# Side-chain changes in a minibinder for 3-hydroxyacyl-CoA dehydrogenase

The binder covers a patch of strands, with flanking loops and short stretches of helix, on the NAD binding domain of 3-hydroxyacyl-CoA dehydrogenase from Flavobacteriaceae.

Target sequence: MKIKKVTVFGTGNFGARVAFHTAFNRIDVTVYDRDYSLLEEARTKFREFADIYVKDFGATQEEVETALANIAYSMDITEAAGNADLIIEALPEDLSVKKNFYTELQKTAPKDAIFASTSAGLDPVELSEASGRVDKFVNFHFPVDMDPAGTSEIICLPTIDSTIVDTITQFAEELEMQVIVRKMEQQD

Starting minibinder, 67 residues: RLRKFIITFGGAVITQEEYDEELERFKQKVEDFMRNNPDADPEEIEDFIHQAYAEALRALREIAQSN

Backbone model:
Amino acid sequence: MKIKKVTVFGTGNFGARVAFHTAFNRIDVTVYDRDYSLLEEARTKFREFADIYVKDFGATQEEVETALANIAYSMDITEAAGNADLIIEALPEDLSVKKNFYTELQKTAPKDAIFASTSAGLDPVELSEASGRVDKFVNFHFPVDMDPAGTSEIICLPTIDSTIVDTITQFAEELEMQVIVRKMEQQD
Amino acid sequence: RLRKFIITFGGAVITQEEYDEELERFKQKVEDFMRNNPDADPEEIEDFIHQAYAEALRALREIAQSN
Repeated sequence: MKIKKVTVFGTGNFGARVAFHTAFNRIDVTVYDRDYSLLEEARTKFREFADIYVKDFGATQEEVETALANIAYSMDITEAAGNADLIIEALPEDLSVKKNFYTELQKTAPKDAIFASTSAGLDPVELSEASGRVDKFVNFHFPVDMDPAGTSEIICLPTIDSTIVDTITQFAEELEMQVIVRKMEQQD
Repeated sequence: RLRKFIITFGGAVITQEEYDEELERFKQKVEDFMRNNPDADPEEIEDFIHQAYAEALRALREIAQSN
């Protein structure tokens, strides 16, 4: 399976960086937030990131304008989740907030979509259970600085389908990330 | 009981002890930030957490590469 369509839920500083870098690597991205003002702030962030990529990462102006064109915006969970191959959750670092989101997401997300939480501080077992999709859930930490040598982490629980691990690892590598994989062993 | 992980970077293994040591440094950084910044709003706290975690992952990568 190849990830061609990504939806990022949450356009805070971290979620917006993930979304822009994904789009810059020629993947179609939809960003979701709960209201128009937050999405307008995200649009401003994306232009700032584009300027940084030209200044610091050797991108051409044409490359960053193409990246910007690869980003779609939505305030509707059903619209945003539709046809996604990977859904990246970058909502506030609060388990109850994330659990409420996953409850709504499960009503409408494609059955084959992979769920990834960007949480750095919450328990990956609790996140996987909250997601309602334990066979297709990863805890996936992205580098914040968009460093070309940036290191991501993929945390896999024993319930995950092994083909999903390969799929997500390939996705991170297509984004030019170095990857630490942390696989939890099955308990007897 | 303790959870067990197999932790790899490419073909190199990162030991549980190496990982736990860096995670403890990460936790200490977060605790220090919270103590020194009692008025930080949730977004400031989340930004710091993500940055500190990224530093921990970079350190683990460097450990794996030096083996």

The binder's strand pairs with the target backbone at V181 and K183. Its first helix meets target E153 and R182, while its second runs from target N13 and E93 across to T151 and Q178.

All structures and binding effects here are computed, and none is measured. Each candidate makes one change to the template, the best design so far, and replaces it only by ranking better.

## R61K

Binder R61, in the second helix, hydrogen-bonds to target T151 and the A149 backbone, and rests against T151 and Q178. With lysine here, predicted binding is unchanged.

K61 trades these contacts for a hydrogen bond to Q178, and binder E46 loses its bond to the target E93 backbone. The new bond may offset the losses. The template keeps R61.

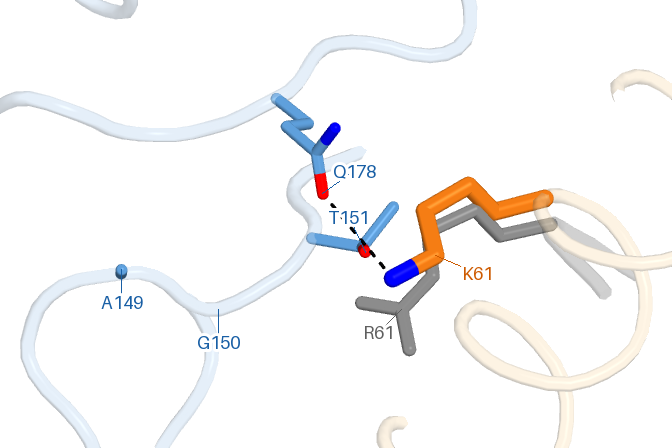
R61K beside target A149, G150, T151 and Q178, with the old side chain gray, the new one orange and target residues blue. Each close-up shows one of several predicted models, with close polar atoms joined by dashes; the discussion ignores those that don't recur across predictions.

## I7F

Phenylalanine replaces I7, a binder strand residue lying against target R182. The candidate ranks far worse and is dropped.

No reliable bound arrangement emerges, so there are no new contacts to interpret. One possibility is that the ring cannot fit where the compact, branched isoleucine sits.

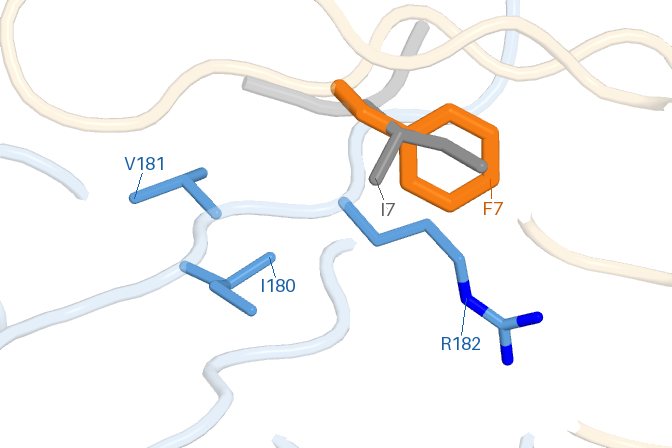
I7F with target I180, V181 and R182.

## R3K

In the binder's opening loop, R3 forms a salt bridge with target D123 and leans on V125 and M184. Changing it to lysine is predicted to diminish binding sharply, so R3 stays.

K3 makes no lasting target contact. Binder F5 also loses target K183, and binder F9 loses Q178. Positive charge alone seems insufficient: arginine's longer reach and flat guanidinium group probably let it pair and pack at once.

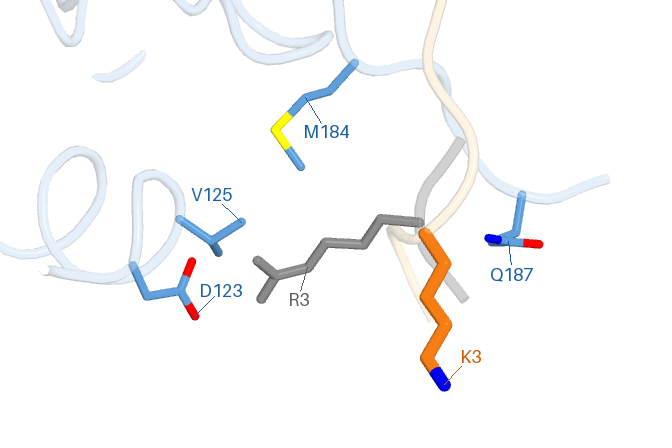
R3K with target D123, V125, M184 and Q187.

## I49M

Binder I49, in the second helix, only grazes target A120. With methionine in its place, the modelled interaction gets stronger, and M49 enters the template.

M49 settles against target E93 and A120. Its longer, flexible chain likely spans a gap that isoleucine leaves open.

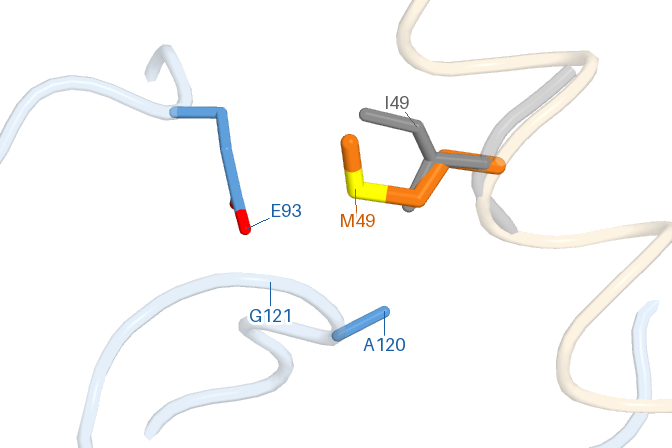
I49M with target E93, A120 and G121.

## F5W

On the binder strand, F5 lies against target R182, K183 and M184 and becomes tryptophan. The predicted effect is positive, and the template now carries W5 alongside M49.

W5 keeps those contacts and adds target I155 and L157, while binder A54 gains contact with target V144. The larger indole ring probably buries more of this hydrophobic patch.

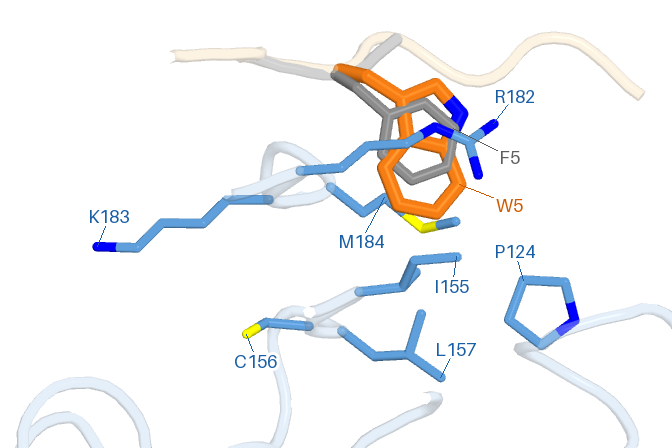
F5W with target P124, I155, C156, L157 and R182 to M184.

## K4R

Binder loop residue K4 touches target E185 and shares a backbone hydrogen bond with it. An arginine here ranks about the same, and K4 remains.

R4 preserves both interactions, though binder A54 slips off target V144. The bond uses only main-chain atoms, which may explain the tolerance.

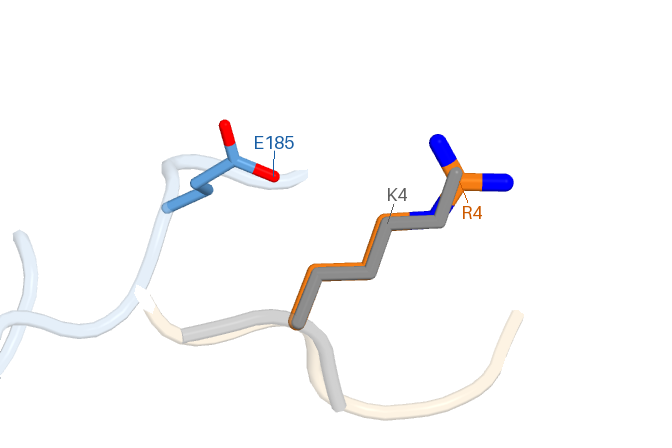
K4R beside target E185.

## Q51E

Glutamate replaces Q51, which brushes target V144 from the binder's second helix. Predicted binding is essentially unchanged, and the change is not kept.

E51 is just as marginal to the interface, so the added charge presumably finds little to attract or repel.

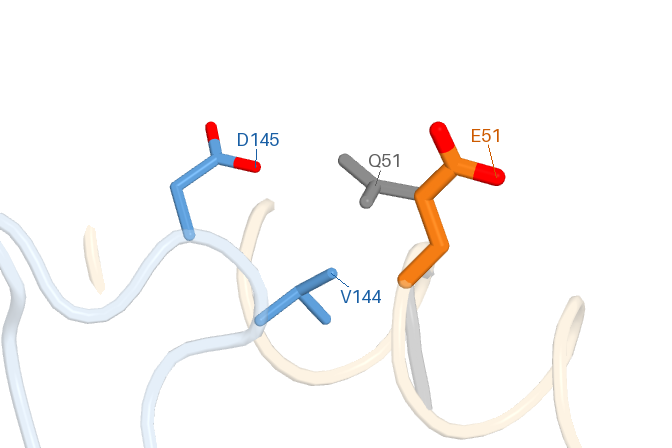
Q51E near target V144 and D145.

## P38G

Binder P38, a loop residue without persistent target contact, becomes glycine. The predicted effect is neutral, so proline stays.

G38 also stays clear of the target, and the contact between binder A54 and target V144 lapses. Extra flexibility in this loop appears to matter little.

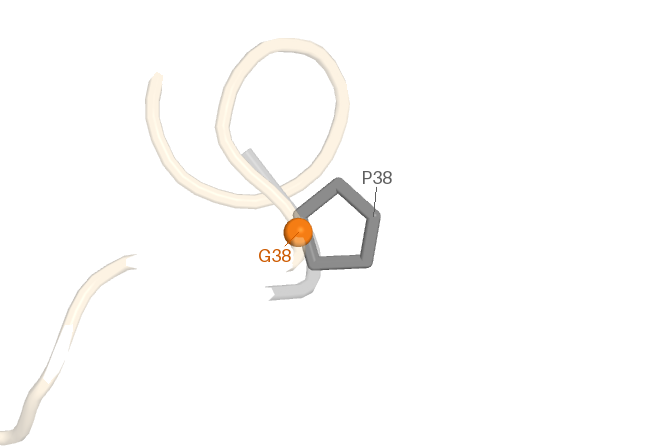
P38G, with no target residue close enough to draw.

## I6F

Binder strand residue I6 bonds backbone to backbone with target K183 and rests against E185. With phenylalanine here, the modelled interaction gets much weaker, and I6 is retained.

F6 only skims target V181, R182 and K183. The backbone bond is gone, as is the salt bridge from binder R3 to target D123. Beta-branched isoleucine favors strand geometry, and the bulky ring may disturb both the pairing and the preceding loop.

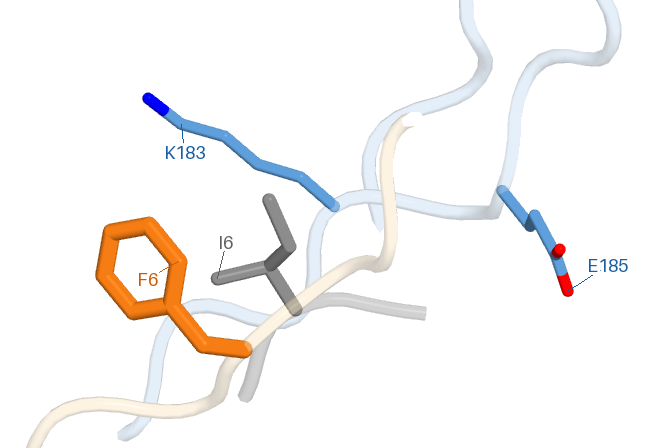
I6F with target K183 and E185.

## F9Y

Just past the binder strand, F9 covers target Q178, V179 and I180. Adding a hydroxyl to make tyrosine leaves the ranking about level, and F9 stays.

Y9 hydrogen-bonds to Q178 but retains packing only with I180. The polar gain may roughly cancel the lost packing.

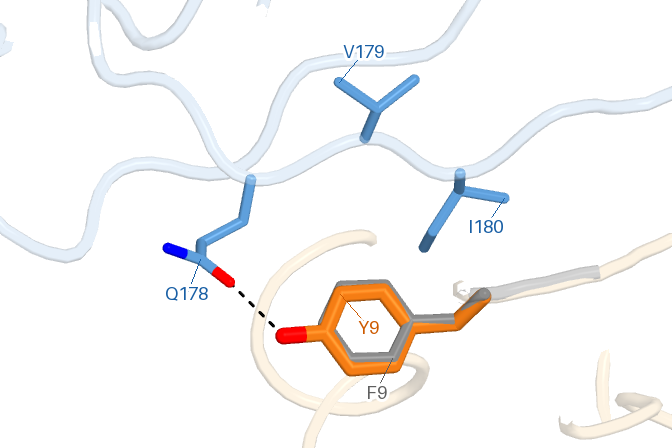
F9Y with target Q178, V179 and I180.

## A54S

Serine replaces binder A54, which sits against target V144 from the second helix. Predicted binding holds steady, and the template keeps alanine.

S54 still meets V144, while binder Y53 loses a hydrogen bond to target H141. Either small side chain seems to fit.

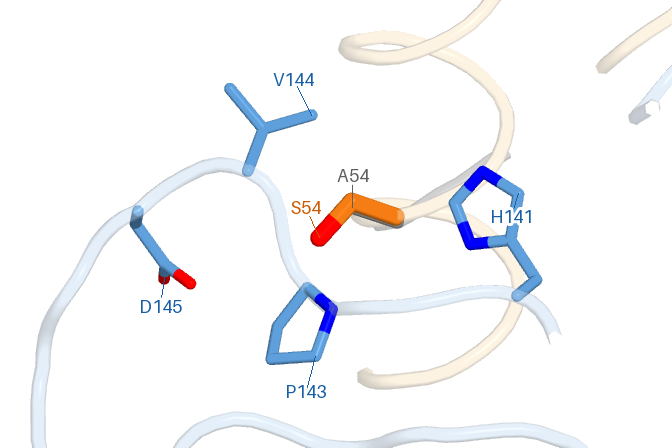
A54S with target H141, P143, V144 and D145.

## W5Q

Binder W5, spanning target I155, L157 and R182 to M184, becomes glutamine. Predicted binding is reduced, so tryptophan stays.

Q5 contacts only R182, with which it forms a hydrogen bond. Binder R3 also loses its hold on target D123, V125 and M184. Together with F5W, this suggests that position 5 benefits from a broad aromatic face, which may also brace R3.

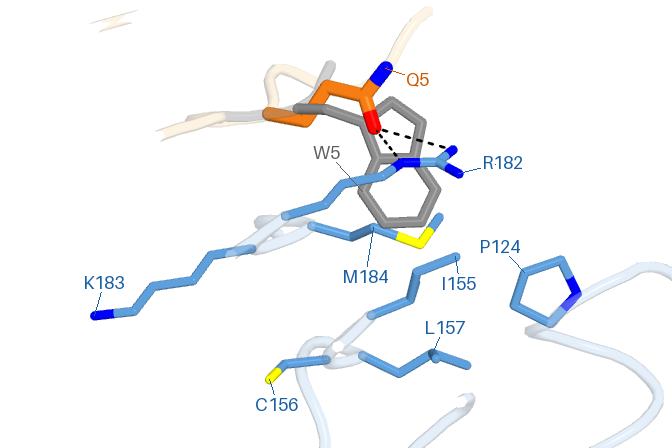
W5Q with target P124, I155, C156, L157 and R182 to M184.

## R1S

The binder's first residue, R1, has no stable partner on the target and changes to serine. The candidate ranks about level with the template and is set aside.

S1 merely grazes target Q187, suggesting that this terminal side chain contributes little.

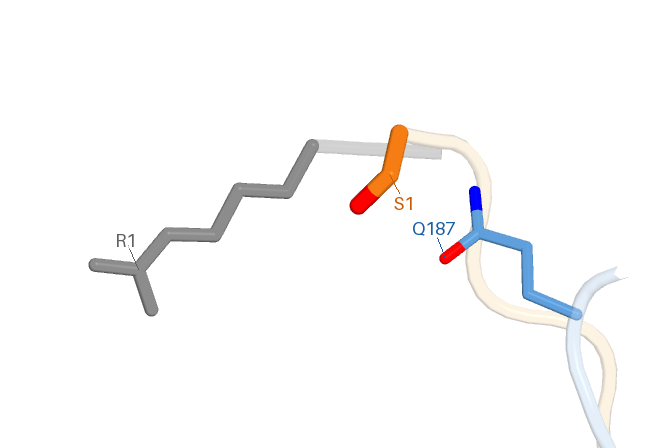
R1S near target Q187, with the old binder laid onto the new pose.

## H50D

In the second helix, binder H50 rests against target F14. Aspartate here has a strongly negative predicted effect and is rejected.

D50 still touches F14 and adds V144, and binder L60 reaches target I180. However, binder W5 loses target L157, and target N13 loses both its backbone hydrogen bond with binder E43 and its packing with binder D47. A carboxylate is probably costly to strip of water between hydrophobic side chains, and the helix may shift in response.

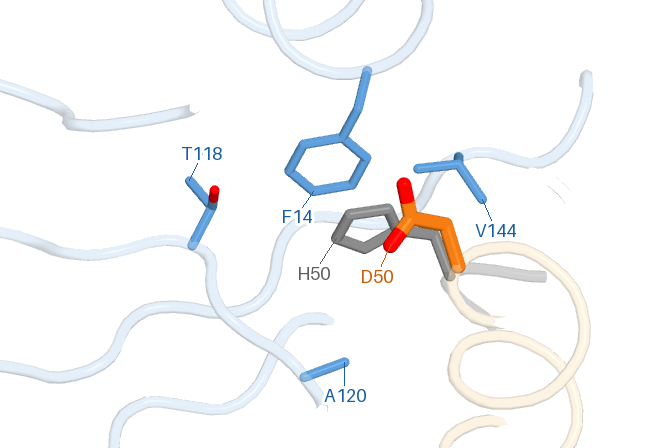
H50D with target F14, T118, A120 and V144.

## Q65M

Near the end of the second helix, binder Q65 lightly touches target Q178. Methionine leaves the modelled interaction about as strong as before and is not adopted.

M65 finds no lasting target contact, and binder A54 loses target V144. The position seems too peripheral to matter much.

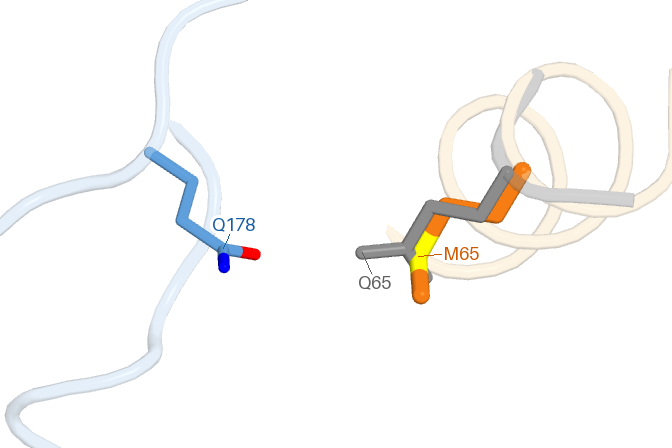
Q65M near target Q178.

## Q65Y

Binder Q65, with its faint contact to target Q178, now becomes tyrosine. Predicted binding is unchanged, and glutamine remains.

Y65 hydrogen-bonds to Q178. At the interface edge, competition from water may leave such a bond with little value.

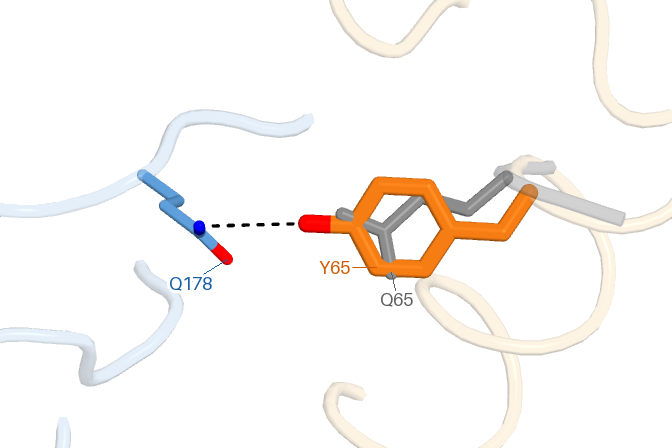
Q65Y near target Q178.

## The resulting design and the target's preferences

The best design carries I49M and F5W. It ranks better than the start, and its interface is predicted with confidence.

Final sequence: RLRKWIITFGGAVITQEEYDEELERFKQKVEDFMRNNPDADPEEIEDFMHQAYAEALRALREIAQSN

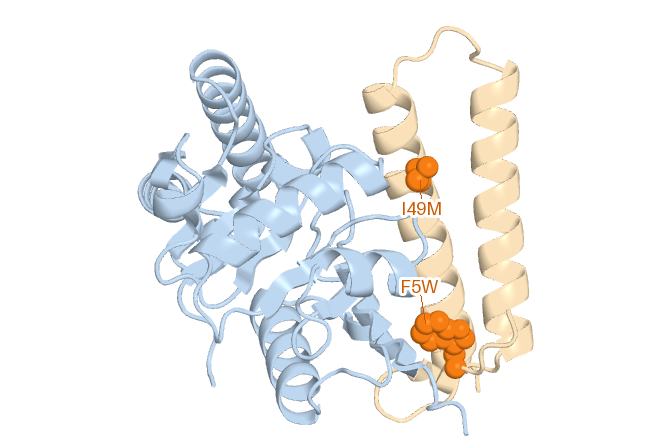
The final complex, with the target pale blue, the binder pale orange and the changed side chains W5 and M49 as orange spheres.

The predictions favor a binder strand paired with the target backbone through I6 and T8, with isoleucine rather than phenylalanine at positions 6 and 7. They favor arginine at position 3, reaching target D123, and a large aromatic at position 5, covering target I155 and L157.

Along the second helix, they favor a long, flexible hydrophobic side chain at position 49, against target E93 and A120, and histidine over aspartate at position 50, beside target F14. Binder Y19, Y53 and L57 gather around target E153, though alternatives there are untested.

The changes tried at binder positions 1, 4, 9, 38, 51, 54, 61 and 65 make little predicted difference, even when they add a hydrogen bond. The predictions argue against lysine at position 3, a smaller polar residue at 5, phenyl rings at 6 or 7, and an acidic residue at 50.